Biochemist: This face of thioredoxin mixes carboxylates with exposed methionine, proline and tyrosine side chains. How does an antibody cover the greasy parts without stripping water from charges it cannot pair?

The target sequence is: MIKVMSPSALEEQTKERALVVFSAPAWCAPCRALKPHVEALSNEVDYPVVDVDIDEAEAIRVMYDVMSVPRIYEFVNGEPVRELKGRTILALRTELAAE

The starting antibody Fv, numbered sequentially along each chain, is: VH: DVQLQESGPSLVKPSQTLSLTCSVTGDSIRNFQWSWIRKFPGNRLEYMGYVNVDGSTYYNPSLKSRISITRDTSKNQYYLDLNSVTTEDTATYYCANRRLYYWGQGTLVTVSA VL: DIVLTQSPATLSVTPGNSVSLSCRASQSLSDAFHWYQQKSHESPRLLIKYISQSMSGIPSRFSGSGSGTDFTLSINSVETEDFGMYFCQQFMSYNATFGGGTKLEIK

This is the structural model for those sequences.
């Protein structure tokens, strides 16, 4: 996965198709449980899977109004177009295939 | 190659609703979040708000509940409704994507009795 | 709201000379800070994104710099096509705000 902390770095990774994972690993147990699944997914897909820690990336958290974690978004052309609800690699594969 | 075009009345009476349409070509409106911006006489720009892909909205607090932004994906259009207008709403109105990378040409709307 | 103060309001320049346009923010910003150009009878055009990243097709004579609260747009060797309005803009989540603009005009 690719870690980003600034709005410009996020746009660079989301110019085309990308997945963006919002997390807070310091205090969010579901985020820590999700991490191996999204890391494995990042090795299967041909587009970036981006890691945003909302405690380190305040400007990004505010920009996208991230009120709860984890959140997974599909981005196209620098904009979020779909939220993914799967929390395992199998669920995520199924969601991505259904598009 | 995204292109935007505003359309609607150029004159609106006070207390009426200002309604504008943005027609989008070159891409599906599903691929962006969409906004309205206005430029007042004297060159002040105001970001009015945007609509998300799921239909949820953000509106500038200065416009409160007077503003409504909606879309129709089947027509590849999105819309501005601004209620209860006054002469202070006289401006050039622009449609744009949320991030303001693509802009329409603008349409002047005059609010006058 | 974040207030962006642009100075000067009007900048008169002889073509070929270089200029700097200033934008000051009321509080420290992230890198989501941008410059727009608007010529007469045209819509605004994004010129520089994220402080210093030139958009495709923008001449190399344009450059942006700054951080925190102080930002600068520089135009080296101004050309006649550069005259018009320049606006700075911050994009903090939902409530994007613009500076009051600098008019670049022929001296």
């Amino acid at each position: 996965m690719i870690k980003v902390m600034s709005p410009s770095a996020l746009e660079e990774q989301t110019k085309e198709r990308a997945l963006v994972v919002f997390s807070a690993p310091a205090w969010c147990a579901p985020c820590r449980a999700l991490k191996p699944h999204v890391e494995a997914l990042s090795n299967e897909v041909d587009y970036p899977v981006v890691d945003v820690d909302i405690d380190e990336a305040e400007a990004i958290r505010v920009m996208y109004d991230v009120m709860s974690v984890p959140r997974i978004y599909e981005f196209v052309n620098g904009e979020p177009v779909r939220e993914l609800k799967g929390r395992t690699i199998l669920a995520l594969r199924t969601e991505l295939a259904a598009e | 190659d995204v292109q935007l075009q505003e359309s609607g009345p150029s004159l609106v009476k006070p207390s009426q609703t200002l309604s504008l349409t943005c027609s989008v070509t070159g891409d599906s409106i599903r691929n962006f979040q969409w906004s309205w911006i206005r430029k007042f006489p004297g060159n002040r720009l105001e970001y009015m708000g945007y609509v998300n892909v799921d239909g949820s909205t953000y509106y500038n607090p200065s416009l409160k509940s007077r503003i409504s932004i909606t879309r129709d994906t089947s027509k590849n259009q999105y819309y501005l409704d601004l209620n209860s207008v006054t002469t202070e709403d006289t401006a050039t109105y622009y449609c744009a994507n949320r991030r303001l990378y693509y802009w329409g040409q603008g349409t002047l709307v005059t609010v006058s009795a | 709201d974040i207030v962006l103060t642009q100075s000067p309001a009007t900048l008169s320049v002889t073509p070929g000379n270089s200029v700097s346009l200033s934008c000051r923010a009321s509080q420290s910003l992230s890198d989501a800070f941008h410059w727009y150009q608007q010529k007469s009878h045209e819509s605004p055009r994004l010129l520089i994104k994220y402080i210093s990243q030139s958009m495709s097709g923008i001449p190399s004579r344009f450059s942006g710099s700054g951080s925190g609260t102080d930002f600068t747009l520089s135009i080296n060797s101004v050309e006649t096509e550069d005259f018009g309005m320049y606006f700075c803009q911050q994009f903090m989540s939902y409530n994007a705000t613009f500076g009051g603009g600098t008019k670049l005009e022929i001296k």

Structural biologist: It has to handle both at once. The target presents Pro7, Glu11, Met63 and Tyr64 on helices, Asp65 in a loop, and Glu79 to Glu83 along a strand. Every structure and outcome here is a computer prediction, and none is a measurement.

Biochemist: The first round is heavy-chain Arg99→Lys, in CDR-H3.

Structural biologist: It is predicted to improve binding and becomes the working design. Arginine forms a salt bridge with the target's Glu11. In a shifted pose, lysine pairs with Glu79 instead, lies against Met63, and hydrogen-bonds to Tyr64 and the Gly78 backbone. Its compact charged tip may fit among these groups better than a broad guanidinium.

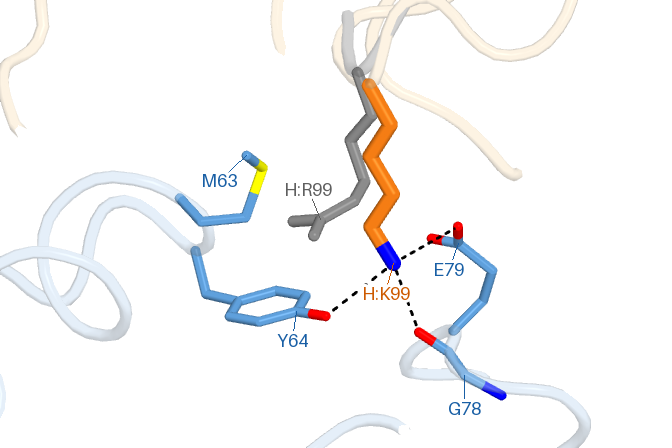
Heavy-chain Arg99→Lys beside target Met63, Tyr64, Gly78 and Glu79, with the old side chain gray, the new one orange and the target blue. Only one of the repeated predictions is pictured each time, with dashes for its possible hydrogen bonds; the description keeps to bonds found in a majority of the models.

Biochemist: What about light-chain Met92→Ile, in CDR-L3?

Structural biologist: That scores below the working design, so methionine stays. Methionine rests against the target's Glu58, whereas isoleucine only grazes Val62, and the heavy chain loses contacts with Asp65. A shorter, branched side chain probably lacks the reach.

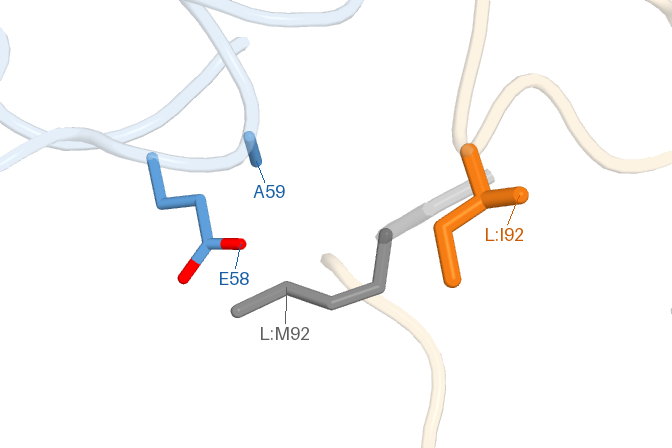
Light-chain Met92→Ile near target Glu58 and Ala59.

Biochemist: And light-chain Ala32→Leu, in CDR-L1?

Structural biologist: It is expected to be a much weaker binder. Alanine just brushes the target's Pro7 and Ala59. Leucine presses on Pro7 and Met63, but light-chain Phe91 loses its own contact with Pro7. I infer that the extra bulk crowds this spot.

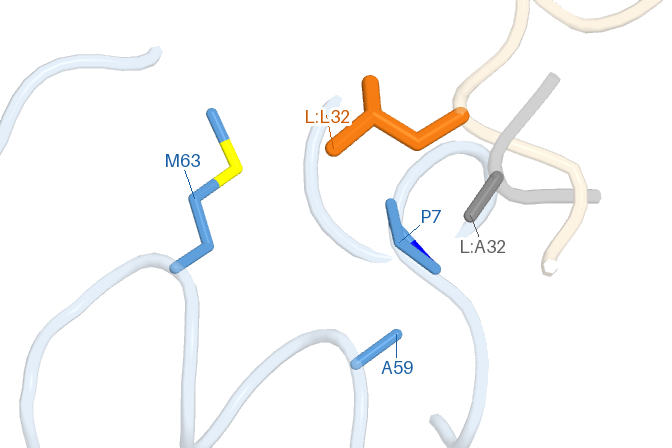
Light-chain Ala32→Leu among target Pro7, Ala59 and Met63.

Biochemist: Next comes heavy-chain Arg98→Trp / light-chain Asp31→Tyr, in CDR-H3 and CDR-L1.

Structural biologist: The pair is predicted to impair binding severely, and no reliable pose emerges. In the working design, Arg98 hydrogen-bonds to the backbone of target Val62 and Met63 and pairs with Asp65, while Asp31 hydrogen-bonds to Ser6 and Ser8. Bulky aromatics would struggle to reproduce either network, though I cannot divide the blame.

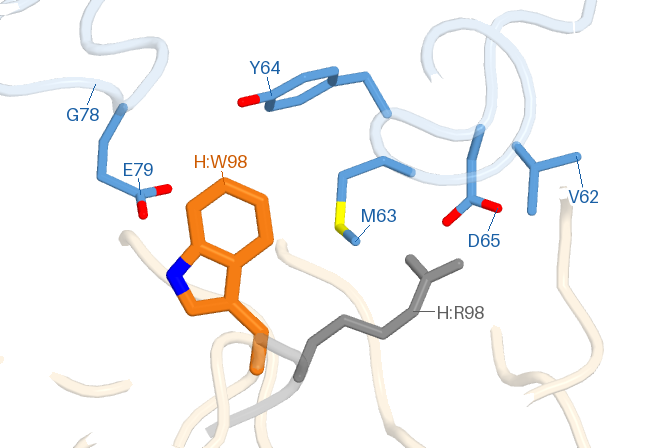
Heavy-chain Arg98→Trp laid onto the earlier pose, near target Val62, Met63, Asp65 and Glu79.

Biochemist: How does heavy-chain Val53→Tyr / light-chain Phe91→Pro fare, in CDR-H2 and CDR-L3?

Structural biologist: It is expected to enhance affinity, and both substitutions carry forward. Val53 has no consistent partner, but tyrosine reaches the target's Tyr64 and Pro80 and hydrogen-bonds to Glu79. Proline keeps phenylalanine's contact with Met63 and gives up Pro7, which light-chain Ala32 now covers. This round alone cannot say which change matters more.

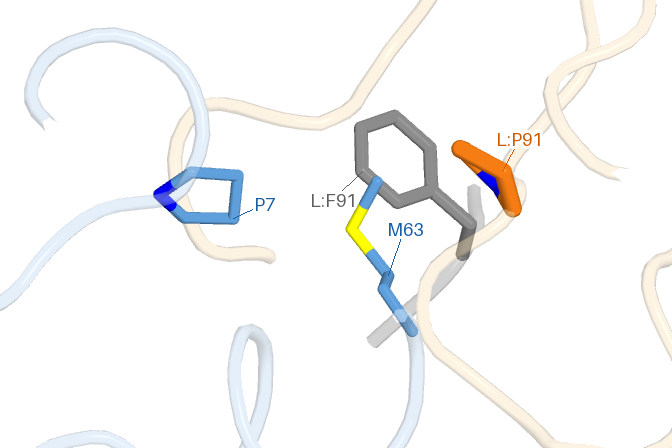
Light-chain Phe91→Pro beside target Pro7 and Met63.

Biochemist: Take light-chain Asp31→Thr / Ser93→Phe, in CDR-L1 and CDR-L3.

Structural biologist: That scores far below the working design, with no trustworthy pose. Asp31 bonds to the serines where a target helix begins, including the Ser8 backbone, a natural place for a carboxylate. Neutral threonine may serve poorly there. Ser93 only skims Val62, but phenylalanine adds considerable bulk, so either could be responsible.

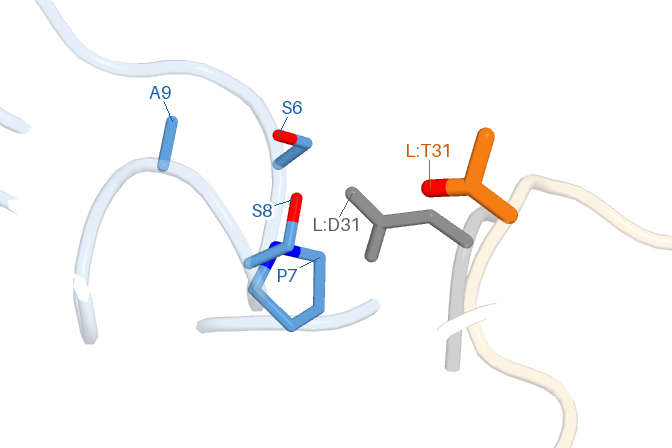
Light-chain Asp31→Thr laid onto the earlier pose, beside target Ser6, Pro7 and Ser8.

Biochemist: What happens on reverting heavy-chain Tyr53→Val by itself?

Structural biologist: Predicted affinity is sharply reduced. Valine touches the target's Pro80 and Val81 but supplies neither the Tyr64 contact nor the Glu79 hydrogen bond. Neighboring heavy-chain Tyr50 and Asn52 also lose their bonds to Asp65. This isolates Tyr53 as valuable, perhaps because its ring helps position the whole loop.

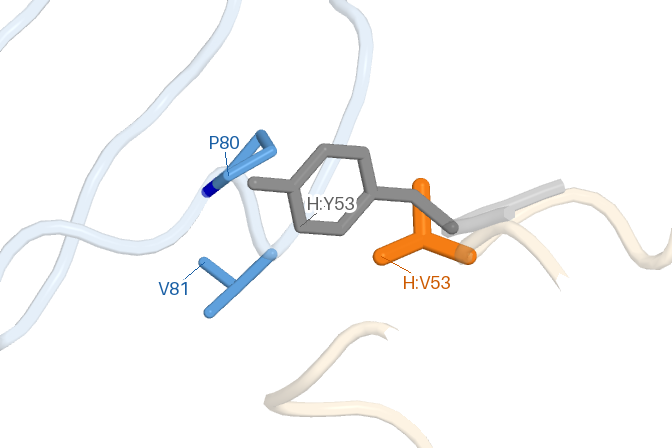
Heavy-chain Tyr53→Val near target Pro80 and Val81.

Biochemist: Then heavy-chain Asn52→Asp / Arg98→Ala, in CDR-H2 and CDR-H3?

Structural biologist: This is expected to be a weaker binder. Asn52 hydrogen-bonds to the target's Asp65, whereas aspartate finds no stable partner, plausibly through charge repulsion. Alanine loses arginine's backbone bonds to Val62 and Met63, and the pose moves. Both changes make the binder more negative against an acidic surface.

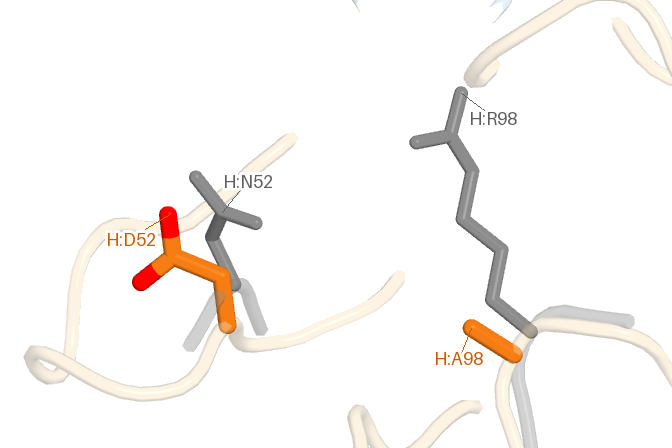
Heavy-chain Asn52→Asp / Arg98→Ala, with no target residue close enough to be drawn.

Biochemist: Consider heavy-chain Tyr101→Asn / light-chain Ser93→Met, one in each CDR3.

Structural biologist: Together they are predicted to impair binding badly. Tyr101 both rests on the target's Glu11 and hydrogen-bonds to it, and the shorter asparagine does neither. Methionine gains Met63 and Tyr64, but the pose shifts and CDR-H2 loses bonds to Asp65. The new greasy contact apparently cannot compensate, and may itself be disruptive.

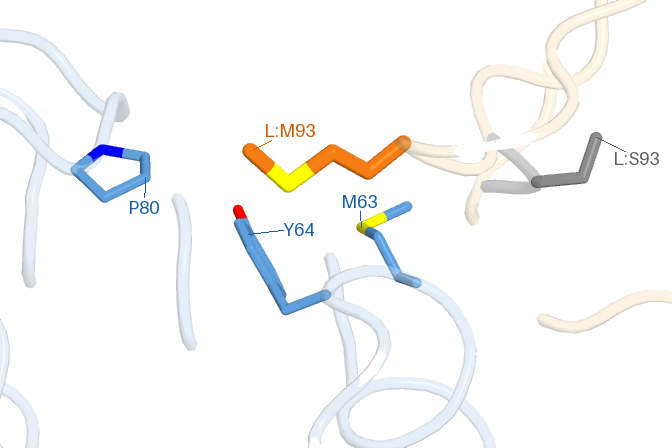
Light-chain Ser93→Met near target Met63, Tyr64 and Pro80.

Biochemist: What of heavy-chain Phe32→Asp / light-chain Asp31→Thr, one in each CDR1?

Structural biologist: It scores far lower, and the complex cannot be placed with confidence. Phe32 lies against the target's Glu79, so aspartate would probably bring like charges together. Threonine again removes the carboxylate that engages Ser6 and Ser8. Either is a reasonable cause.

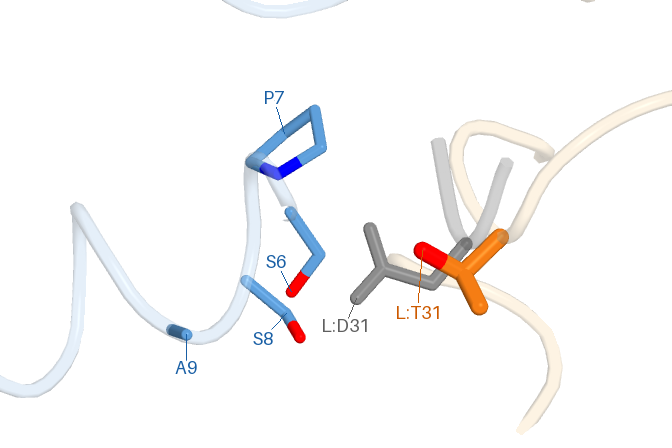
Light-chain Asp31→Thr superimposed on the earlier pose, near target Ser6, Ser8 and Ala9.

Biochemist: And light-chain Tyr50→Thr, in CDR-L2?

Structural biologist: That substitution alone is expected to reduce affinity greatly. Tyrosine spans the target's Pro7, Ser8 and Glu11 and hydrogen-bonds to the glutamate. Threonine touches only Ser8. It still has a hydroxyl, but seemingly needs the ring to cover the helix and deliver that group to Glu11.

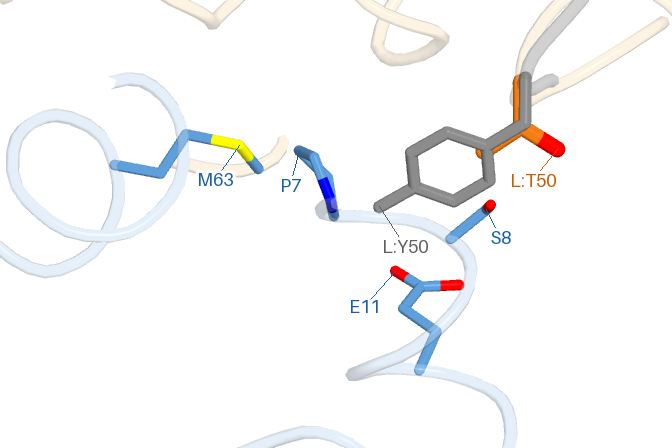
Light-chain Tyr50→Thr beside target Pro7, Ser8 and Glu11.

Biochemist: Now heavy-chain Tyr53→Thr / Lys99→Arg.

Structural biologist: The combination scores below the working design. Threonine touches only the target's Val81, losing tyrosine's contacts with Tyr64, Glu79 and Pro80. Lys99 by now bridges both Glu11 and Glu79. Arginine keeps the Glu11 salt bridge and the Gly78 backbone bond, but drops the Glu79 bridge and the bond to Tyr64.

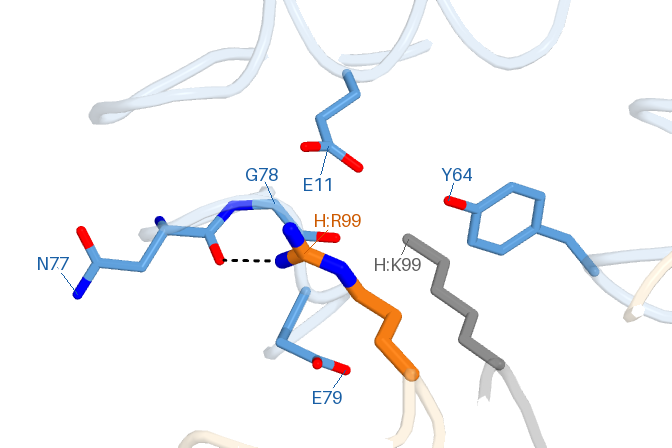
Heavy-chain Lys99→Arg among target Glu11, Tyr64, Gly78 and Glu79.

Biochemist: And heavy-chain Tyr53→Thr with the lysine left in place?

Structural biologist: It too is predicted to impair binding, so threonine is enough to cause a loss. It again reaches only the target's Val81, and heavy-chain Tyr50 and Asn52 release Asp65. Like valine, it seems too short to stand in for tyrosine, though the contacts do not explain why valine fares worse.

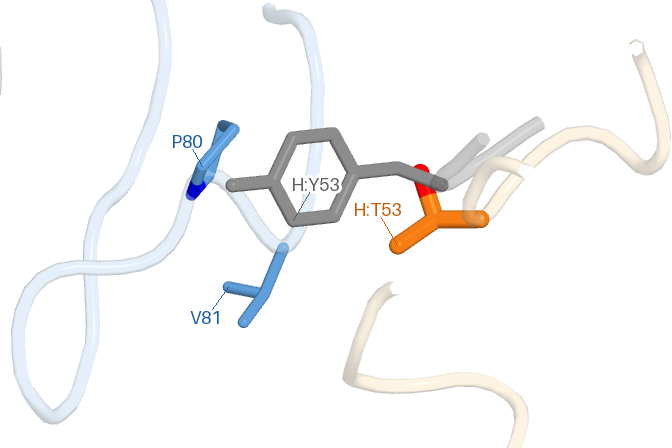
Heavy-chain Tyr53→Thr near target Pro80 and Val81.

Biochemist: How about heavy-chain Arg98→Met / light-chain Ser93→Ile?

Structural biologist: Expect a far weaker binder. Methionine cannot donate arginine's hydrogen bonds to the target backbone and only brushes Tyr64. Isoleucine settles on Met63 and Tyr64, while CDR-H2 again loses bonds to Asp65. Every larger hydrophobe at light-chain 93 has accompanied a steep predicted loss, but always alongside another substitution.

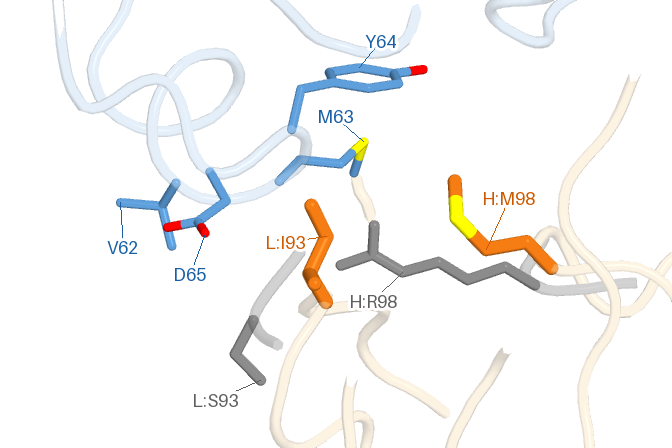
Heavy-chain Arg98→Met / light-chain Ser93→Ile near target Val62, Met63, Tyr64 and Asp65.

Biochemist: What does heavy-chain Tyr58→Lys / light-chain Tyr94→Val do, in CDR-H2 and CDR-L3?

Structural biologist: It scores above the working design and replaces it. Tyr58 has no lasting contact, whereas lysine lies against the target's Asp65, where positive charge should be welcome, although no salt bridge appears. Valine gives up Tyr94's contacts with Arg61 and Val62. Meanwhile, heavy-chain Gln33 gains a bond to the Pro80 backbone and Tyr53 gains Val81. The benefit may come from this resettling, and neither substitution can claim it alone.

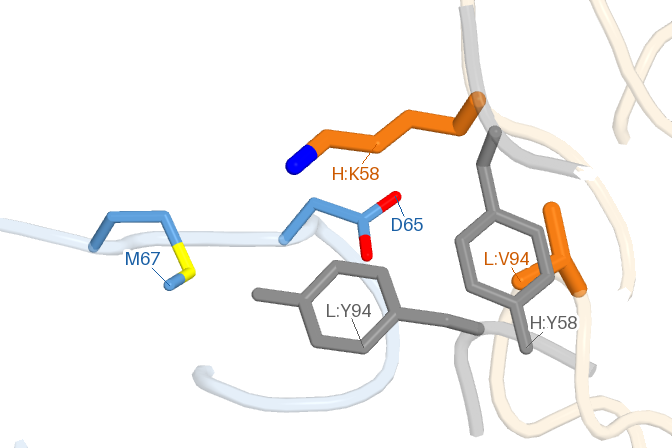
Heavy-chain Tyr58→Lys / light-chain Tyr94→Val near target Asp65 and Met67.

Biochemist: From there, light-chain Pro91→Leu?

Structural biologist: It is expected to reduce affinity. Proline sits against the target's Met63, while leucine, though larger, hardly reaches it. Heavy-chain Lys58 gains a salt bridge with Asp65, but heavy-chain Tyr50 loses its bond there and Arg98 its pairing with Glu79. Proline's rigidity may hold CDR-L3 in a useful shape.

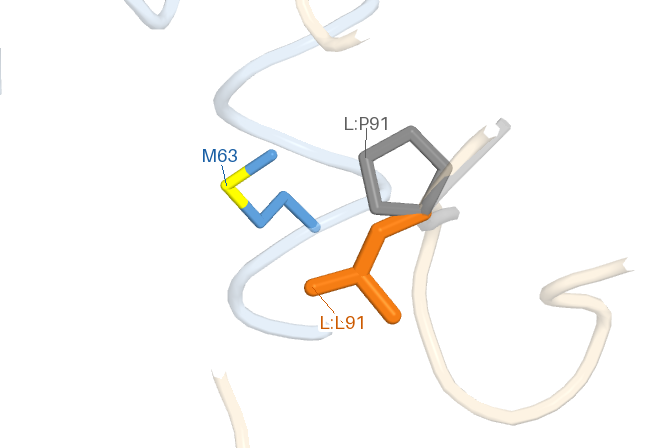
Light-chain Pro91→Leu beside target Met63.

Biochemist: And heavy-chain Arg98→Asn?

Structural biologist: That is predicted to be a weaker binder. In this working design, arginine hydrogen-bonds to the target's Met63 backbone, rests on Tyr64 and pairs with Glu79. Asparagine merely grazes Glu79. Here the position changes alone, and the result suggests that polarity without length and positive charge is insufficient, consistent with the alanine, methionine and tryptophan variants.

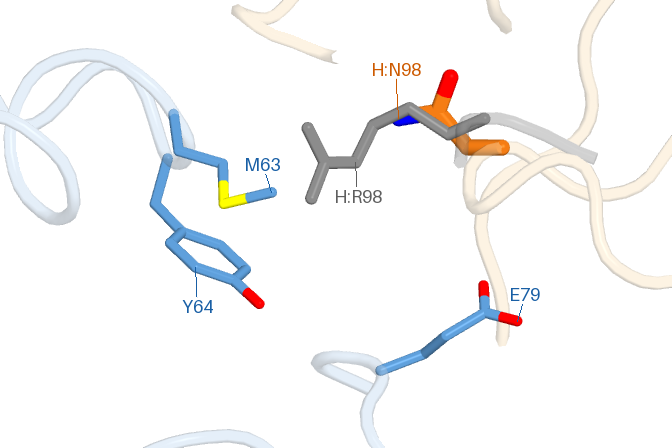
Heavy-chain Arg98→Asn among target Met63, Tyr64 and Glu79.

Biochemist: What about the conservative pair, heavy-chain Lys99→Arg / light-chain Asp31→Glu?

Structural biologist: It scores lower, and the working design stands. Arginine forms salt bridges with the target's Glu11 and Glu79 but lacks lysine's bond to Tyr64, and heavy-chain Arg98 loses its Glu79 pairing. Glutamate keeps the bonds to Ser8 but loses Ser6. With both charges preserved, geometry seems to matter at one position or both.

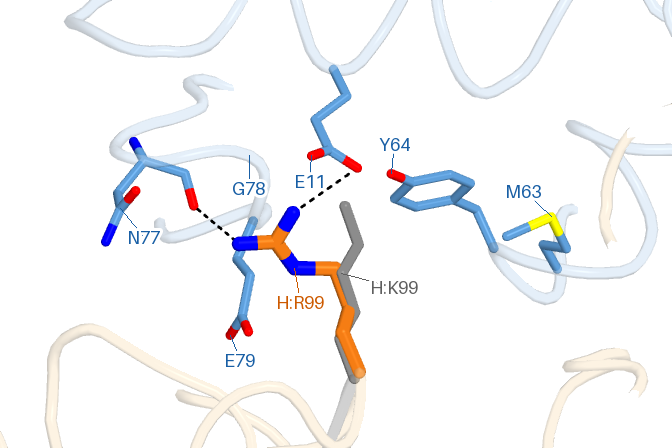
Heavy-chain Lys99→Arg near target Glu11, Tyr64, Asn77 and Glu79.

Biochemist: Which design comes out best overall?

Structural biologist: The one carrying heavy-chain Val53→Tyr / Tyr58→Lys / Arg99→Lys and light-chain Phe91→Pro / Tyr94→Val. It scores far above the starting design, and its interface is predicted with confidence.

Its sequence is: VH: DVQLQESGPSLVKPSQTLSLTCSVTGDSIRNFQWSWIRKFPGNRLEYMGYVNYDGSTKYNPSLKSRISITRDTSKNQYYLDLNSVTTEDTATYYCANRKLYYWGQGTLVTVSA VL: DIVLTQSPATLSVTPGNSVSLSCRASQSLSDAFHWYQQKSHESPRLLIKYISQSMSGIPSRFSGSGSGTDFTLSINSVETEDFGMYFCQQPMSVNATFGGGTKLEIK

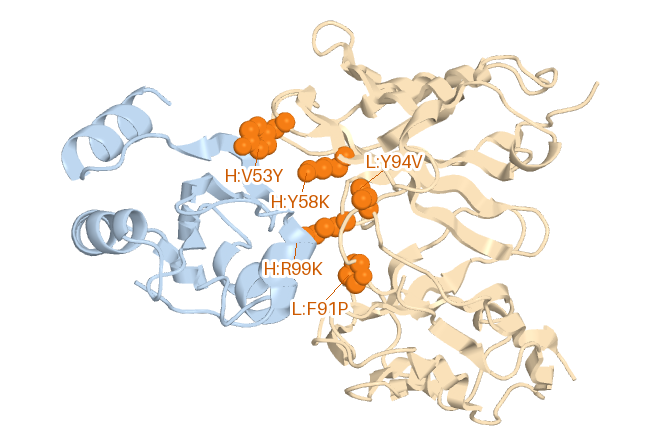
The final complex, with the target pale blue, the binder pale orange and side chains that differ from the start as orange spheres.

Biochemist: So what does this target want from a binder?

Structural biologist: The predictions favor long cations and tyrosines around its carboxylates. Heavy-chain Arg98 pairs with Glu79 and bonds to the Met63 backbone, while Lys99 links Glu11, Tyr64 and Gly78. Glu11 also takes light-chain Lys49 and two tyrosines, light-chain Tyr50 and heavy-chain Tyr101. Heavy-chain Tyr53 covers the strand from Pro80 to Glu83, and heavy-chain Tyr50 and Lys58 attend to Asp65.

On the light chain, they favor a small Ala32 against the target's Pro7, Pro91 and Met92 against Met63, and Asp31 at Ser6 and Ser8. They disfavor shortening light-chain Tyr50 or heavy-chain Tyr53 and Arg98, and putting leucine at light-chain 32 or 91. On the weaker evidence of paired substitutions, avoid replacing light-chain Asp31 or heavy-chain Tyr101, placing bulky hydrophobes at light-chain 93, or adding carboxylates opposite the target's Asp65 and Glu79.